A minibinder on the sheet of a Pseudoalteromonas orphan protein

The surface this binder covers is mostly β-sheet, with an adjoining loop. Exposed methionine, isoleucine and leucine side chains lie among threonines and serines, with charged residues nearby. The target is an orphan protein from Pseudoalteromonas, and the binder is a helical minibinder of 67 residues. All structures and binding effects described here come from prediction, and none has been measured.

Target sequence: MLSKYVSALAMCGLLVLSPFTYADLSSVPKPDNLDIRMQLDDEYPMILTGFVRLNAQQVLNFYFDKLGDPTNMVEEIGRQTLFFKQSNETIKISVYQQNDWTEISIMVTQ

Starting binder: SESAQDLSEEQLKERISELMDALKNNPSHMKQAMDFKRAIDTSGNGELDIDELRIFYMALKKLVAQQ

Computed backbone of the complex, before any changes:
């Protein structure tokens, strides 16, 4: 009898830790189905990297739609980087298409 | 325990070199490190600016801790 209640309480007593939302990195839009490879957001500079099944232009259009005009845009061979400024932060979004996948890197600096 | 913000560029490069050496016998972790370096290298020339060095250092520490 007591062991039944202990087992039920253990399963019912599992605490669901609410995710902590980081306003700076979590506020940056991400395309649907982004396969996140690494995320470091404990302190500045913060970074998220991942892959998505969109071409580079589709990714750029997504960010133009969500964030408006970048303050600066740099293009290297095969890589395009968007810069956005918000308050004390710079948001840098690197877009690098590799065949059917596009690598996205979101860096937030102060 | 060291904050990446407290290290000079020269110190970051030294710590990165030590961390890369610690990864050399783990091909999976080495590949992840190199893929991450490519992902953050916005100039595309293999040279990271100070913020990119800080982020690379923090990523490598995490990767070594998983070995």

The binder rests its second and third helices, and the loop between them, on the sheet, while its N-terminal segment reaches the target's loop. Each design makes one or more swaps in the incumbent, the best binder so far, and is compared with it.

The first design makes the swap F36→Y in helix 2, for a predicted gain. Phenylalanine lies against the target's M38, I47 and T49, whereas tyrosine keeps only M38. The binder's I40 also leaves target I47, and its E52 stops packing against target M107. These thinner contacts do not explain the gain, but Y36 enters the incumbent.

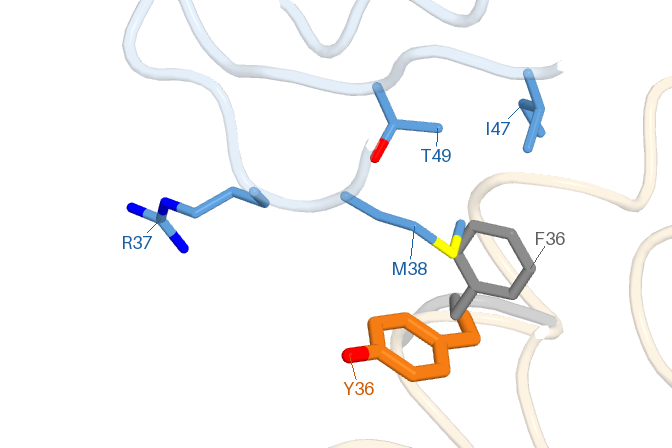
F36→Y beside target R37, M38, I47 and T49, with the old side chain gray, the new one orange and the target's residues blue. Each close-up shows one of several predicted models, with close polar atoms joined by dashes; some don't hold up in repeat predictions, and the text doesn't count them.

Pairing A39→V in helix 2 with S43→D in the following loop gives a large predicted loss. Valine reaches the target's M38 but gives up alanine's backbone hydrogen bond to target S105, and the binder's R38 and D41 lose their backbone bonds to target R79. Position 43 only grazes the target with either side chain. A branched residue may push the helix end off the sheet, although neither swap is tested alone.

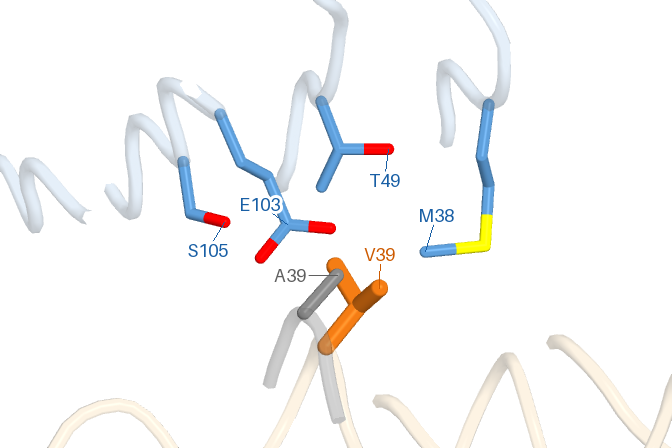
A39→V with target M38, T49, E103 and S105.

I55→V, in helix 3, is predicted to strengthen binding. Valine is one carbon smaller yet meets the same hydrophobic patch, the target's P45, I47 and M107, while the binder's K62 eases off target L40. The smaller side chain may let the helix settle more comfortably. V55 is carried forward.

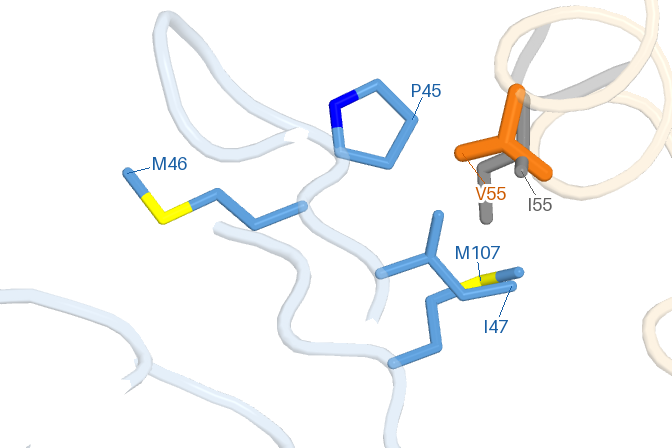
I55→V with target P45, M46, I47 and M107.

With E52→D, also in helix 3, the design scores below the incumbent. Glutamate forms a salt bridge with the target's K92, and aspartate, with the same charge on a shorter arm, hardly reaches it. The binder's T42 gains hydrogen bonds to target T81 and K92, apparently without making up the difference.

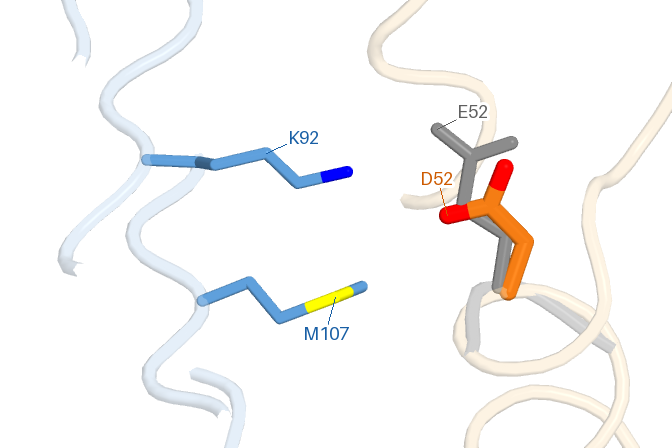
E52→D with target K92 and M107.

A59→L and K62→R, toward the end of helix 3, together bring a large predicted loss. Alanine only brushes the target's M38 and L40, while leucine presses on both, and the binder's I40 loses touch with target M38. Arginine lies against target L40 and forms a salt bridge with target D42. These additions look attractive, but added contact can also mean crowding, and this pair alone cannot show which swap is costly.

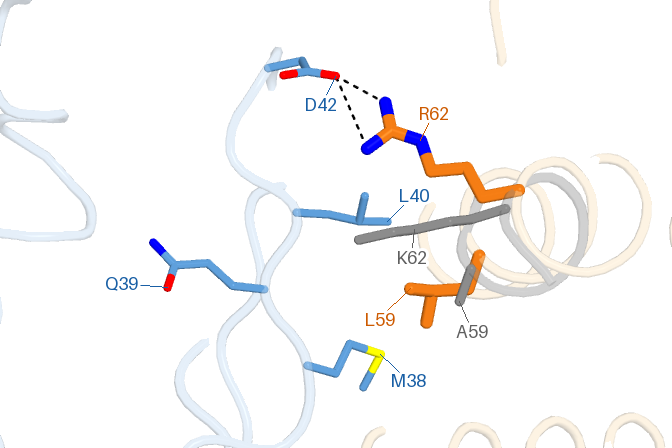
A59→L and K62→R with target M38, Q39, L40 and D42.

D51→N in helix 3 leaves predicted binding about the same. The amide keeps aspartate's contact with the target's T109 and adds one with P45. The negative charge seems dispensable here, and the incumbent retains D51.

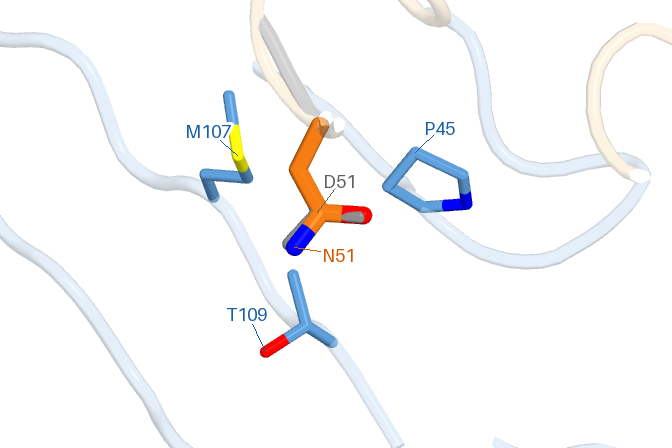
D51→N with target P45, M107 and T109.

The design with Y36→E scores level with the incumbent. Glutamate leans on the target's M38 just as tyrosine does, which suggests that the carbons of a flexible side chain can stand in for the ring at this contact. Y36 stays.

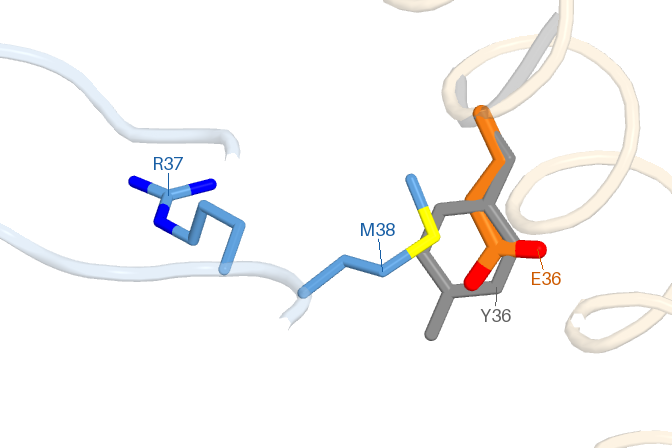
Y36→E with target R37 and M38.

Combining A39→G with E52→K is predicted to weaken binding greatly. Glycine keeps the backbone bond to the target's S105 but has no methyl group to rest on T49. Lysine lies against target M107 and cannot pair with target K92, which also loses its salt bridge to the binder's D49. The backbone bond from binder R38 to target R79 goes too. Lost packing, glycine's flexibility and the reversed charge could all contribute.

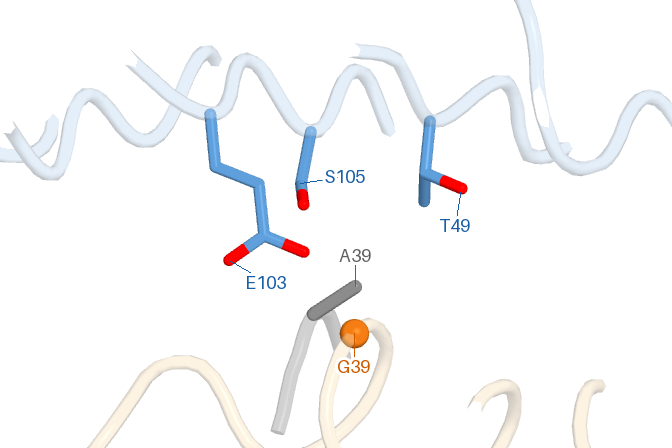
A39→G with target T49, E103 and S105.

V55→A together with A59→L scores far below the incumbent. Alanine at 55 scarcely reaches the target's P45, I47 and M107, while leucine at 59 again presses on target M38 and L40. Shifting bulk along the helix thus uncovers one patch and may overfill another. Both designs containing L59 fare badly, though each has a second swap.

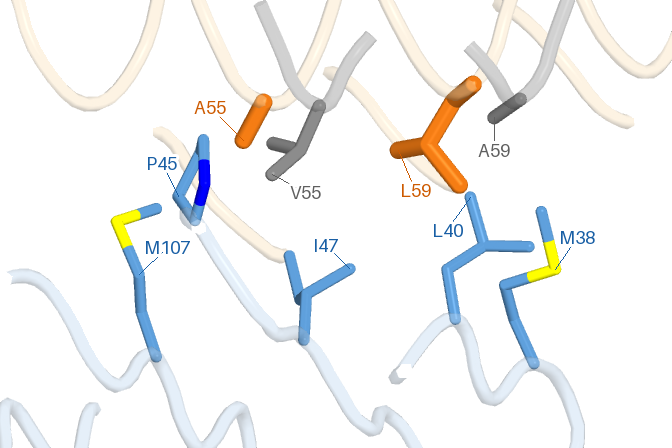
V55→A and A59→L with target M38, L40, P45, I47 and M107.

For S43→T with E52→A, the result is a predicted loss. Threonine, like serine, only skims the target near E76, and alanine removes the salt bridge to target K92. Since losing that bridge also accompanies the decline with aspartate, position 52 is the likelier cause.

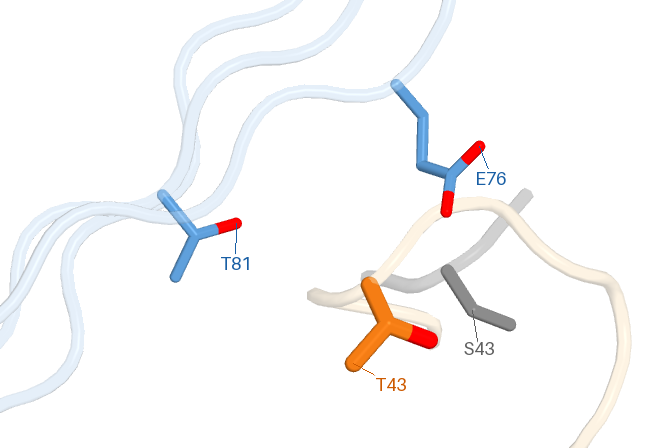
S43→T with target E76 and T81.

R38→I, in the binder's helix 2, makes no appreciable difference to predicted binding. The salt bridge to the target's E103 disappears, but isoleucine packs against target Y96 and preserves the backbone hydrogen bond to target R79. Hydrophobic contact may compensate for the charge pair. The incumbent keeps R38.

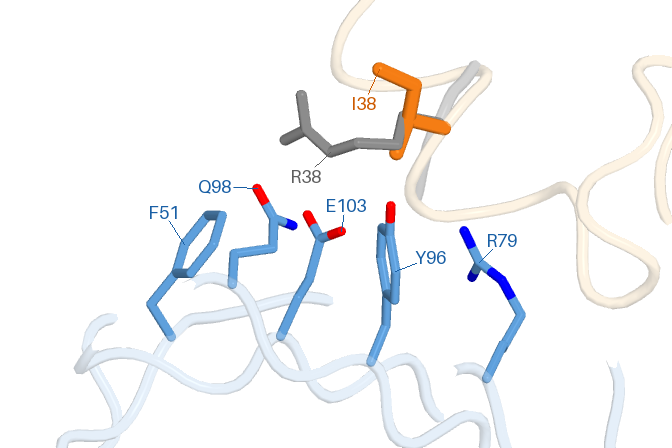
R38→I with target F51, R79, Y96, Q98 and E103.

At the same position, R38→N produces a large predicted loss. Asparagine forfeits both the salt bridge to target E103 and the backbone bond to target R79, with no packing on Y96 in return. Since isoleucine manages without the charge, what matters is probably holding this stretch of backbone against the target, which the short polar side chain seems unable to support.

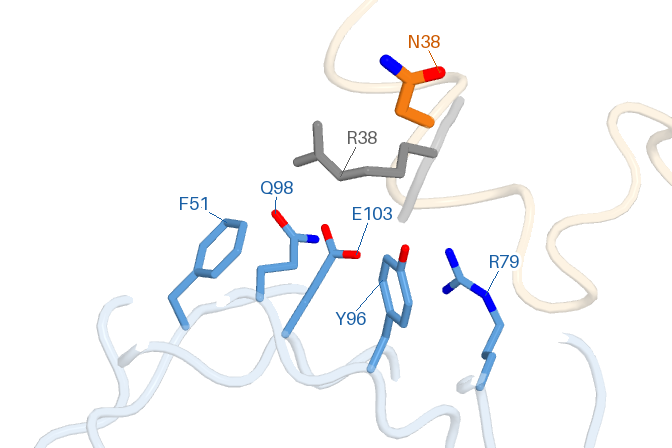
R38→N with target F51, R79, Y96, Q98 and E103.

A59→V on its own is predicted to weaken binding sharply. Valine packs against the target's M38 and L40, where alanine makes only glancing contact, and the binder's Y36 gains a hydrogen bond to the backbone of target R37. The helix may have too little clearance here, and β-branched valine is also a poorer helix former. This result makes leucine a likely culprit in the earlier pairs.

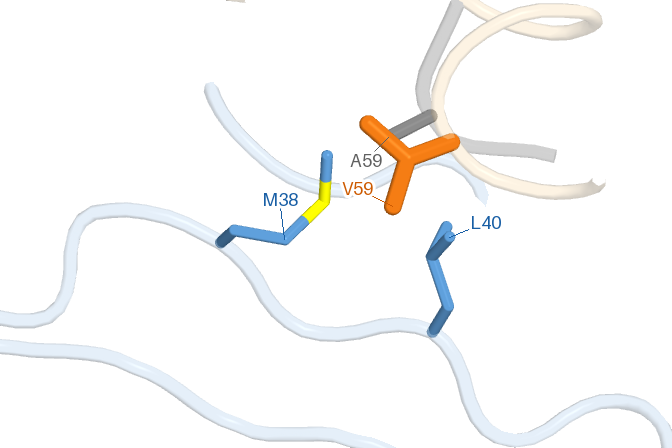
A59→V with target M38 and L40.

Near the binder's N terminus, Q5→Y scores far below the incumbent. Glutamine hydrogen-bonds to the backbone of the target's Y44. Tyrosine instead lies on Y44 and P45 and bonds to the backbone of target Q110. The original bond to the loop appears to be worth more than the ring's new contacts.

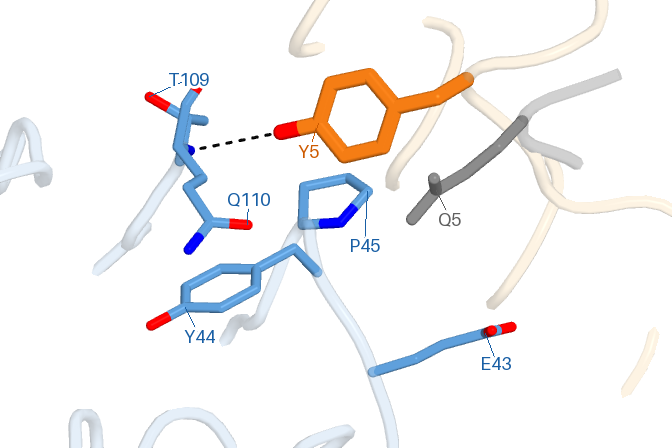
Q5→Y with target E43, Y44, P45, T109 and Q110.

A large predicted loss follows V55→M. Methionine still touches the target's P45 and M107 but misses I47. Elsewhere, the binder's I40 leaves target M38 and its D49 loses the salt bridge to target K92. The longer chain may lift or tilt the helix, consistent with compact valine outperforming isoleucine.

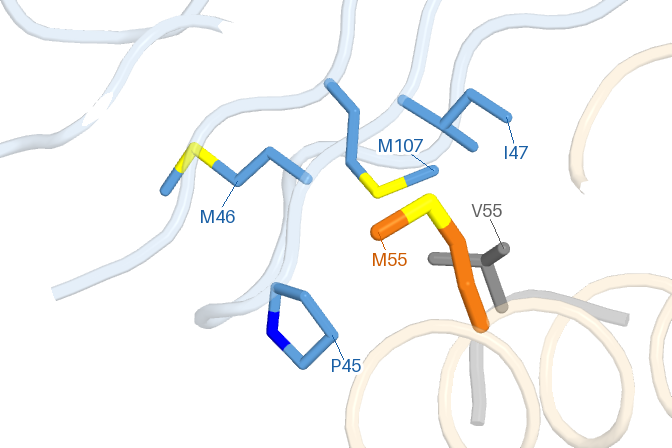
V55→M with target P45, M46, I47 and M107.

Y36→R has essentially no predicted effect. Arginine rests on the target's M38, as tyrosine and glutamate do. With either charge tolerated, this contact seems largely indifferent to the tip of the side chain. Y36 remains in the incumbent.

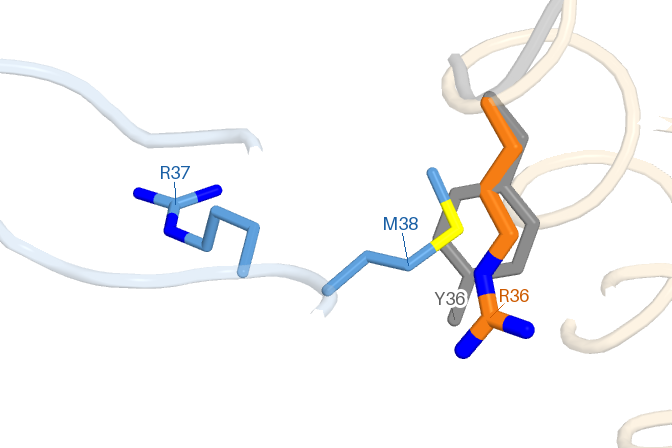
Y36→R with target R37 and M38.

Y36→F combined with K62→R yields a predicted gain. Phenylalanine again spans the target's M38, I47 and T49. Where lysine only brushes the target, arginine packs on L40 and hydrogen-bonds to the backbone of Q39. The binder's A39 adds a backbone bond to target R79 and contact with E103, and its T42 meets target T81, although its I40 leaves target M38. Because tyrosine earlier scores above phenylalanine, arginine is a tempting explanation, but the surroundings have changed and neither swap is isolated here. Both are carried forward.

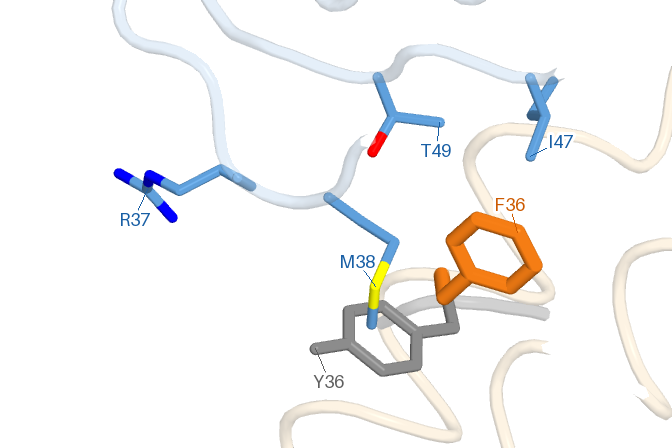
Y36→F with target R37, M38, I47 and T49.

E18→M, in helix 1, leaves the prediction about where it is. Neither side chain makes lasting contact with the target, so the interface has little reason to respond. E18 is retained.

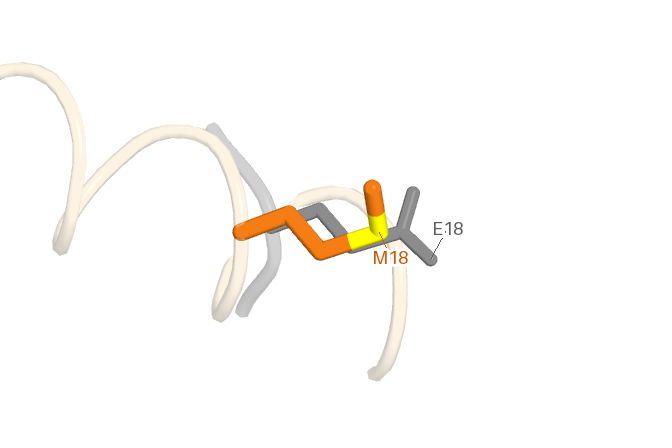
E18→M, with no target residue close enough to be drawn.

S3→H with A39→E is predicted to weaken binding. In the N-terminal segment, histidine loses serine's faint contact with the target's E43. Glutamate at 39 gains a salt bridge to target R37 and a hydrogen bond to T49, but loses the backbone bond to S105 and sits near the like-charged E103. The binder's R38 also ends up near target R37. These repulsions may outweigh the new bonds, though the two swaps are not separated.

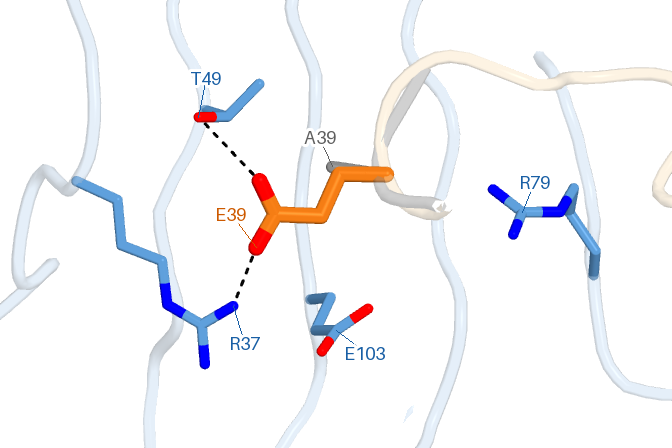
A39→E with target R37, T49, R79 and E103.

The best design overall is the incumbent formed by Y36→F and K62→R. With position 36 back at phenylalanine, it differs from the start only by I55→V and K62→R. It scores far above the starting binder, and its interface is predicted with confidence.

Final binder: SESAQDLSEEQLKERISELMDALKNNPSHMKQAMDFKRAIDTSGNGELDIDELRVFYMALKRLVAQQ

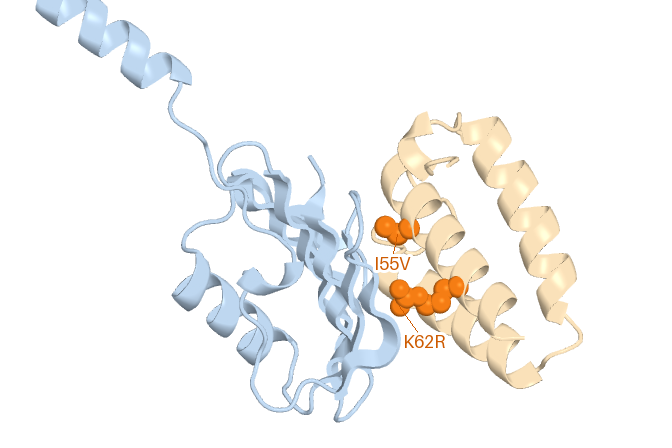
The whole final complex, with the target pale blue, the binder pale orange and the side chains that differ from the start as orange spheres.

The predictions favor a binder that covers this target's hydrophobic patch with carefully sized side chains. Binder position 55 does best with compact valine over the target's P45, I47 and M107, and position 59 with alanine beside target M38 and L40. Alanine is also the safest choice at 39, against target T49 and S105, although its replacements all come with other swaps. Position 36 covers target M38 and accepts varied side chains, with phenylalanine in the best design alongside arginine at 62, which reaches target Q39 and L40.

Around that patch, the predictions favor glutamine at binder position 5 for the backbone of target Y44, and glutamate at 52, together with D49, for target K92. Position 38 takes arginine or isoleucine, both of which preserve the backbone bond to target R79. They disfavor extra bulk at 55 or 59, tyrosine at 5, asparagine at 38 and a shortened acid at 52, and they suggest caution about any swap that buys new contacts by giving up these polar anchors.